A lysine stands beside a strip of leucines and isoleucines on the helical surface of this target, a metal-sensitive transcriptional regulator from the Terrabacteria group. The design facing it is a 94-residue minibinder. All structures and binding outcomes here are computed, and none is measured.

Target sequence: MKCDITIVNRLKRTQGQVNGVLKLIDNQASCEDIVTQLKAIRSSVDRVIGLITTSNLVQKIEEINKVDLEGIDEALNLLIKSI

Starting binder: SPEENEKMYKFLEDLIEKLGELNKEKEEKIESGEYDEDEIKAKARKIFREVAKKRGIPEDDAEEMIDSVEFFVGPGGFAIYKAVLEAIMAKLAQ

The two are predicted to dock like this:
Amino acid sequence: MKCDITIVNRLKRTQGQVNGVLKLIDNQASCEDIVTQLKAIRSSVDRVIGLITTSNLVQKIEEINKVDLEGIDEALNLLIKSI
Amino acid sequence: SPEENEKMYKFLEDLIEKLGELNKEKEEKIESGEYDEDEIKAKARKIFREVAKKRGIPEDDAEEMIDSVEFFVGPGGFAIYKAVLEAIMAKLAQ
Repeated sequence: MKCDITIVNRLKRTQGQVNGVLKLIDNQASCEDIVTQLKAIRSSVDRVIGLITTSNLVQKIEEINKVDLEGIDEALNLLIKSI
Repeated sequence: SPEENEKMYKFLEDLIEKLGELNKEKEEKIESGEYDEDEIKAKARKIFREVAKKRGIPEDDAEEMIDSVEFFVGPGGFAIYKAVLEAIMAKLAQ
């Protein structure tokens, strides 16, 4: 399954970041601080989207070409992390 | 099959070439302050479809893969998208 525990773990981290923003608001943090944290959340979501879309690309090519690109998952994860 | 692998390899190779041309346009528009993310995304998706059709990739298959161009306009940009495609091409060539 291409949408596996790695995706879930990244989303759980994003959930924690959203909870953190709510705490900043409760503590009367500046709008600048809130925007900074929201930008971090956006980046975290972009990484998840990247993992999903590249996994879909790989999976479709495996189906069309009847090949195993299994070793490529680790390389893709590393490339996406470099964002 | 070797024939299917060659077709996919050529598709990815052409895609890298055409998106590289679009990337030059993207960089020029960023420099000039004329960058419109939606416009560039639409052009990237159009290129994907045109190259897929040229290389005989069925439309349904192409539509399942096309969202990957999100990297072209997203935080990864062309360099990361190209690296992903090249990694796939290397595996197809084995």

That lysine, target K60, begins in salt bridges with binder D61 and E64. The binder's third and fourth helices cover the hydrophobic strip, while its first helix meets target I61, I64 and N65. All mutations are in the binder.

### Trial 1: Serine in a loop

What does P to S at position 75 do?

Result: Predicted binding is about the same, so proline stays. Serine rests against target D46 and I83 just as proline does, suggesting that this loop can manage without the rigid ring.

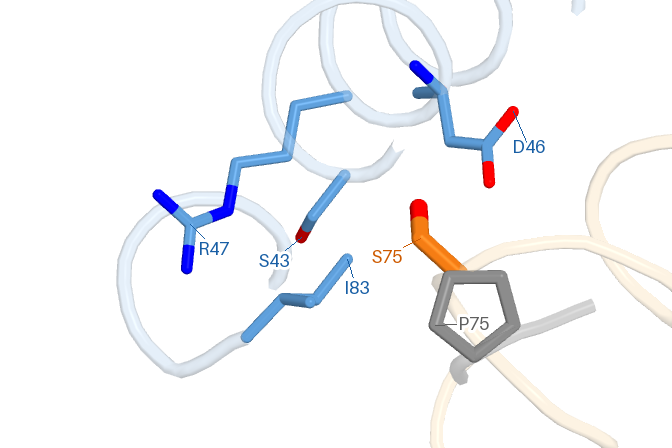
P to S at position 75, with the old side chain gray, the new one orange, and target S43, D46, R47 and I83 blue. In every panel, a dashed line is a polar contact in that particular model; the text counts only contacts that most of the models share.

### Trial 2: Helices 1 and 4

What happens with M to L at position 8, L to Y at position 12 and V to T at position 84?

Result: The set is predicted to impair binding severely and is dropped. Beforehand, binder M8 and L12 lie near target I61, and binder V84 meets target T54 and L76. The variant cannot be placed reliably, so crowding by tyrosine or burial of threonine's hydroxyl remains a guess.

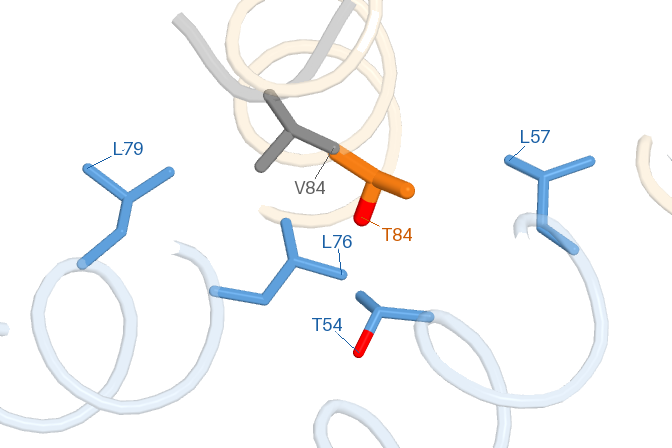
V to T at position 84, near target T54, L57, L76 and L79.

### Trial 3: Methionine in a loop

How does P to M at position 75 fare?

Result: Affinity is expected to hold roughly steady, and the running best stands. The flexible methionine still touches target D46 but leaves target I83.

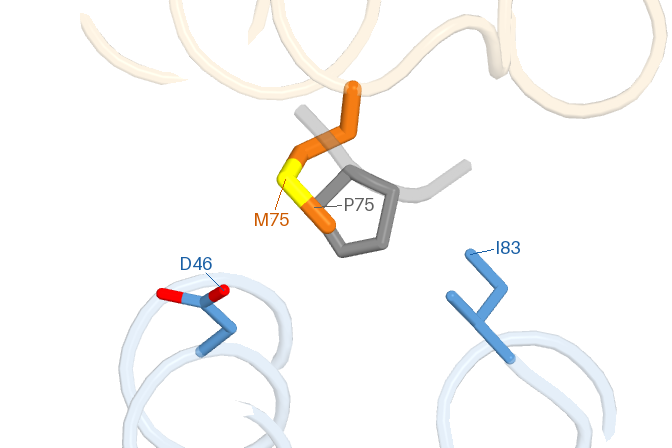
P to M at position 75, beside target D46 and I83.

### Trial 4: The end of helix 4

What follows from L to Q at position 92?

Result: This mutation is expected to reduce affinity and is not kept. Leucine only grazes target I61, N65 and V67, and glutamine loses the touch on V67. A polar amide may be a poorer match for this largely greasy edge.

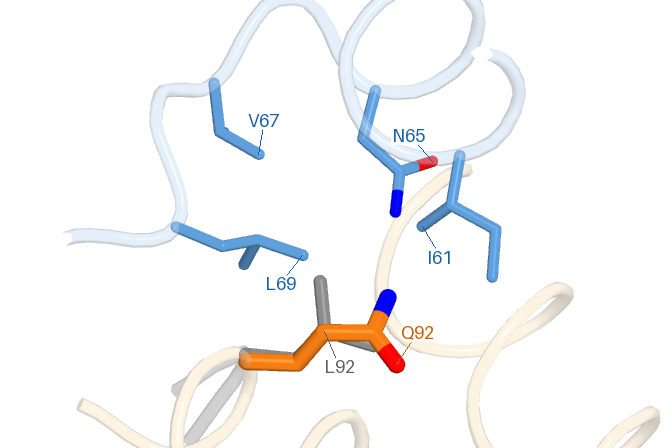
L to Q at position 92, with target I61, N65, V67 and L69.

### Trial 5: Serine in helix 1

What about M to S at position 8?

Result: It is predicted to improve binding and joins the running best. Methionine's packing against target I61, I64 and N65 gives way to a hydrogen bond with N65. Binder L92 settles onto target I61, while binder E4 loses its hydrogen bond to target N65 and binder N5 switches to a backbone one. The new bond and local resettling may outweigh the lost packing.

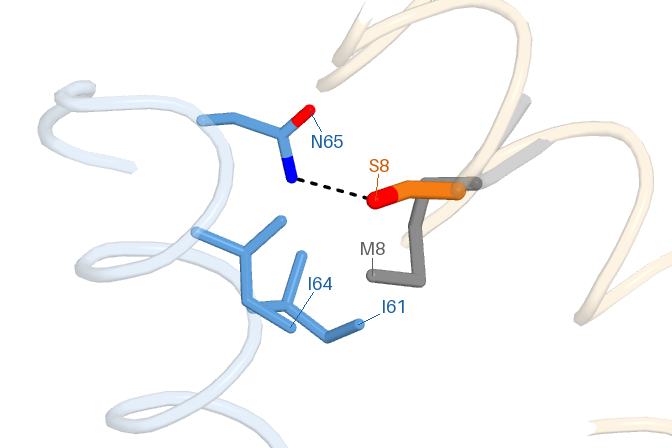
M to S at position 8, facing target I61, I64 and N65.

### Trial 6: Aspartate in helix 3

How does the design respond to F to D at position 72?

Result: Predicted binding is badly impaired, so phenylalanine remains. Its ring lies against target I80, whereas the variant has no dependable bound position. Putting a charge against that hydrophobic side chain is probably costly.

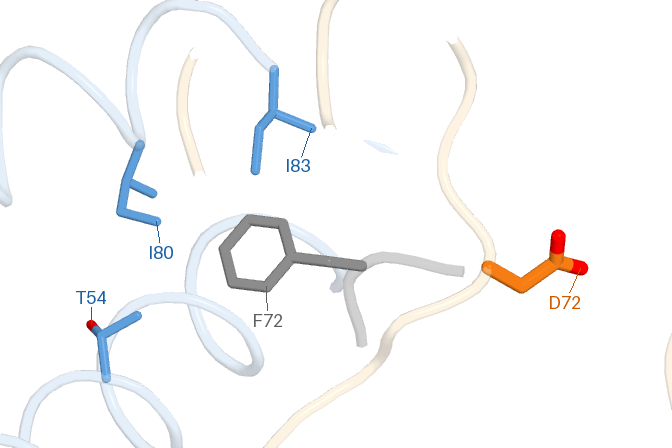
F to D at position 72, laid onto the earlier design's pose, with target T54, I80 and I83.

### Trial 7: Glycine in helix 4

What comes of A to G at position 87?

Result: It is expected to reduce affinity sharply and is discarded. Either residue merely brushes target I72, but contacts shift elsewhere: binder A83 leaves target L79, and binder F71 leaves target D46 and I49, while others form. Glycine may loosen the helix, which the contacts alone cannot establish.

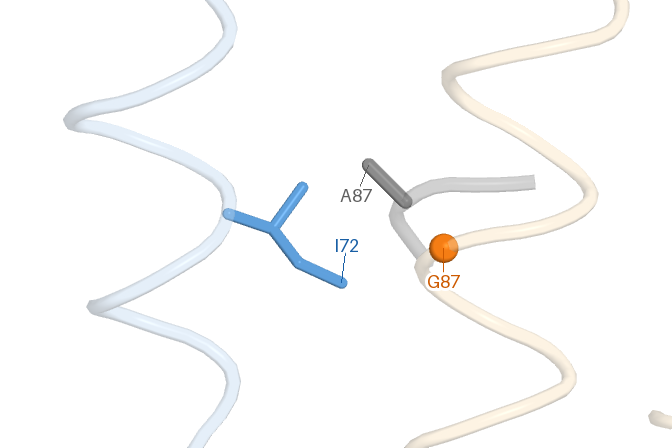
A to G at position 87, next to target I72.

### Trial 8: Leucine in helix 3

What is the effect of F to L at position 71?

Result: Leucine is expected to enhance affinity and is carried forward. Phenylalanine lies across target D46, I49, G50 and I83; leucine instead meets target I80, and binder P75 picks up target D46 and I83. The smaller hydrophobic side chain may let the neighboring loop sit more snugly.

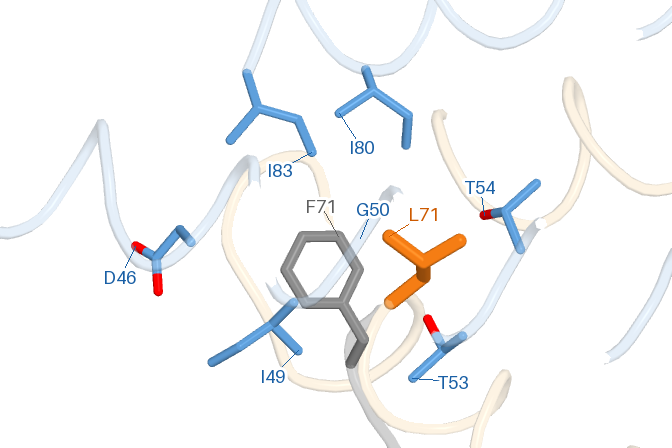
F to L at position 71, among target D46, I49, G50, I80 and I83.

### Trial 9: Histidine in helix 4

Where does K to H at position 91 lead?

Result: The swap is predicted to impair binding greatly, and lysine stays. Both residues contact target L69 and I72 and hydrogen-bond to the backbone of target E70, so local contacts do not explain the drop. Distant losses, including binder L71 against target I80, may contribute.

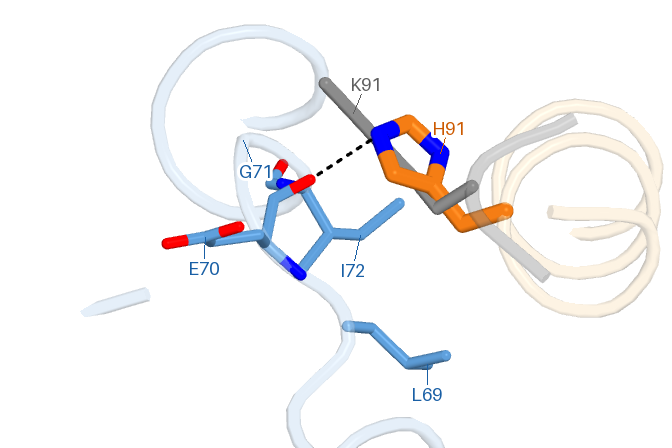
K to H at position 91, alongside target L69, E70, G71 and I72.

### Trial 10: Two acids and a leucine

What do D to E at position 61, E to Y at position 64 and L to V at position 85 do together?

Result: Expected affinity is greatly reduced, and none is kept. The salt bridges to target K60 disappear, although the tyrosine gains hydrogen bonds to target N56 and Q59. Valine also loses leucine's faint contact with target L57. Lost charge pairing is a plausible cause, but the mutations are not tested separately.

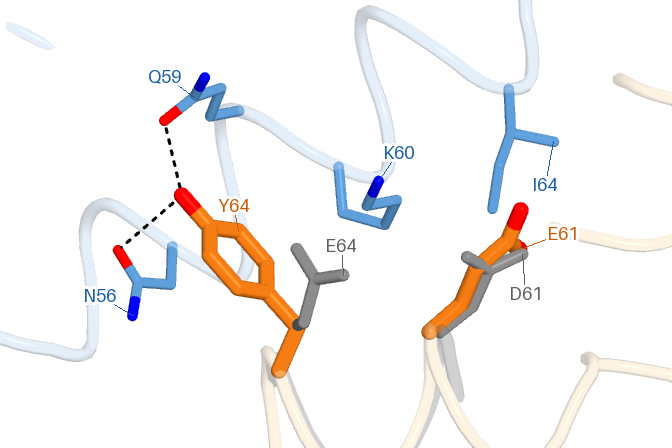
E to Y at position 64 and D to E at position 61, with the old binder laid onto the new pose near target N56, Q59, K60 and I64.

### Trial 11: Aromatic side chains

How about M to F at position 65, S to W at position 68 and I to W at position 88?

Result: Together they are predicted to impair binding heavily and are set aside. The original residues all press against target L57, with binder M65 and I88 also meeting target I61. No trustworthy pose emerges for the variant, perhaps because the rings overfill the center of the interface.

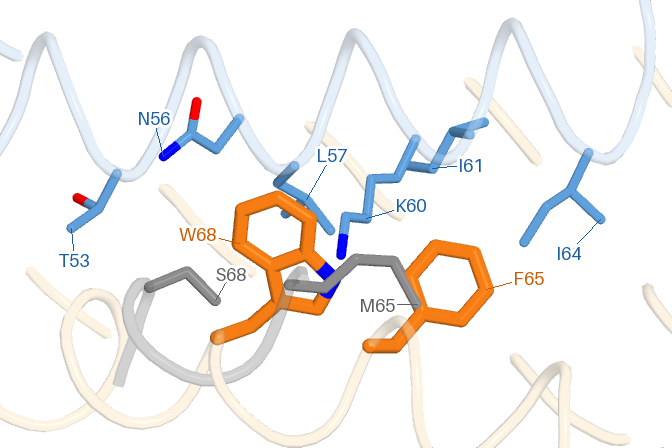
M to F at position 65 and S to W at position 68, opposite target T53, N56, L57, K60, I61 and I64.

### Trial 12: Two leucines and a methionine

What happens with I to L at position 57, E to M at position 70 and I to L at position 88?

Result: This combination is expected to reduce affinity steeply, leaving the running best unchanged. Binder position 57 still skims target I64, the methionine reaches target D46, and binder position 88 trades target L57 and I72 for L69. The whole binder shifts, and its E64 stops packing against target K60, so no single mutation can be blamed.

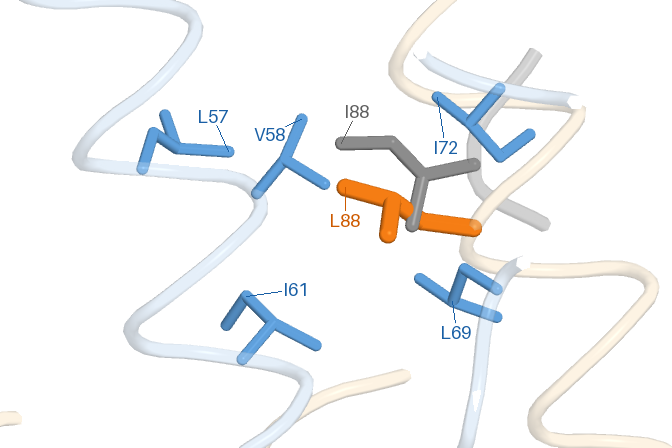
I to L at position 88, with target L57, V58, I61, L69 and I72.

### Trial 13: Two helices and a loop

What comes of S to M at position 8, E to K at position 37 and G to I at position 74?

Result: The trio is predicted to improve binding and becomes the running best. Binder positions 37 and 74 have no stable target contact beforehand; now lysine forms a salt bridge with target D46, and isoleucine leans on target D46 and R47. Methionine regains its packing against target I61, I64 and N65. Since serine is favored over methionine in trial 5, the contacts around target D46 may supply the gain, though no variant isolates them.

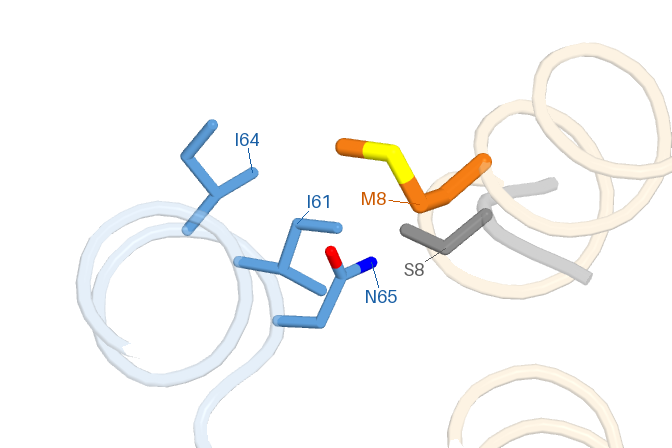
S to M at position 8, beside target I61, I64 and N65.

### Trial 14: Asparagine in helix 1

What does E to N at position 4 do?

Result: Little change in affinity is expected, and glutamate stays. The backbone hydrogen bond to target N65 survives, so it probably depends little on this side chain.

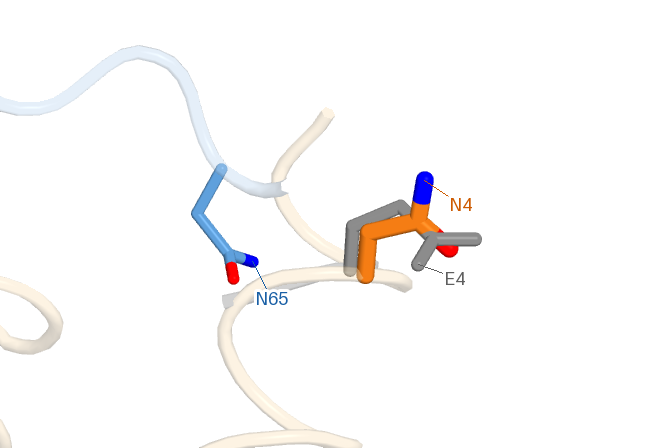
E to N at position 4, near target N65.

### Trial 15: The amino terminus

How does P to A at position 2 fare?

Result: Predicted binding is essentially unchanged, so proline is retained. Neither residue makes lasting contact with the target.

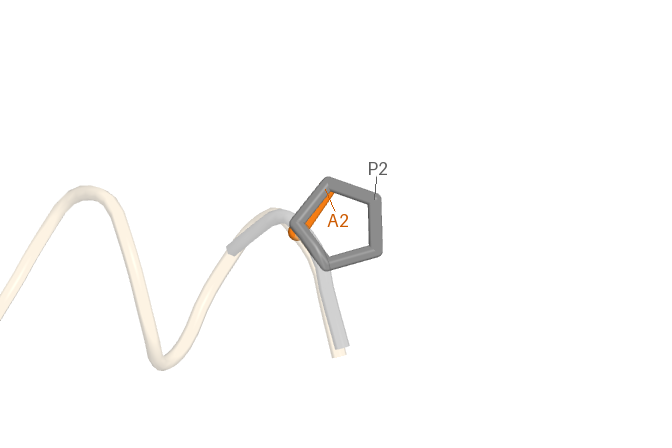
P to A at position 2, with no target residue close enough to draw.

### Trial 16: The loop and helix 4

What follows from G to A at position 76, I to F at position 80 and K to Y at position 91?

Result: The group is predicted to impair binding and is not adopted. Alanine sits more firmly on target I83, phenylalanine adds target I80, and tyrosine spreads along target L69 to I72. Meanwhile, binder L71 loses target I80, and binder V84 moves from target L76 to T54. The added bulk may displace more useful packing.

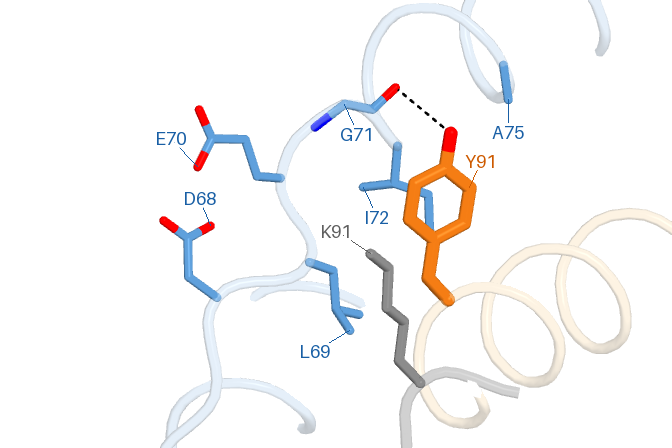
K to Y at position 91, against target D68, L69, E70, G71, I72 and A75.

### The final design

The overall best comes from trial 13 and is predicted to bind far better than the start. It carries E to K at position 37, F to L at position 71 and G to I at position 74, with position 8 back at methionine.

Final binder: SPEENEKMYKFLEDLIEKLGELNKEKEEKIESGEYDKDEIKAKARKIFREVAKKRGIPEDDAEEMIDSVELFVIPGGFAIYKAVLEAIMAKLAQ

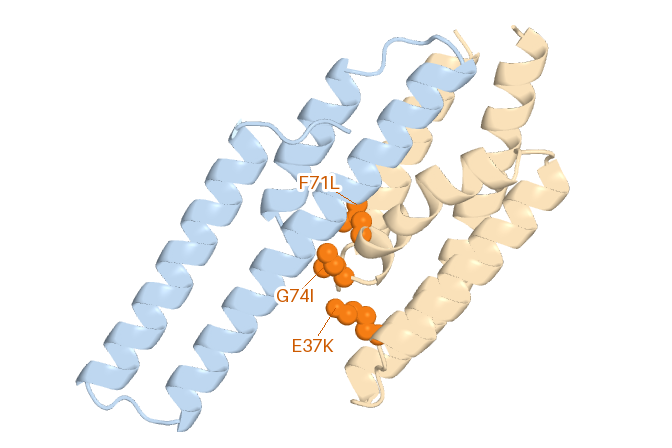
The whole final complex, with the target pale blue, the binder pale orange, and side chains that differ from the start as orange spheres.

### What this target wants

The predictions favor a closely fitted hydrophobic core. Binder M65, V84 and I88 cover the strip around target L57, I61, I72 and L76. Near target I80, they prefer leucine to phenylalanine at binder position 71, and phenylalanine to aspartate at 72.

Around that core, the favored designs pair charges: binder D61 and E64 with target K60, and binder K37 with target D46, which binder I74 also covers. The evidence for these comes from grouped mutations. Single mutations favor keeping binder A87, K91 and L92. Binder position 8 can use serine or methionine, and positions 2, 4 and 75 tolerate the substitutions tried.

The predictions argue against charge on the hydrophobic patch, glycine within helix 4, several large rings at the center, and combinations that give up the salt bridges to target K60.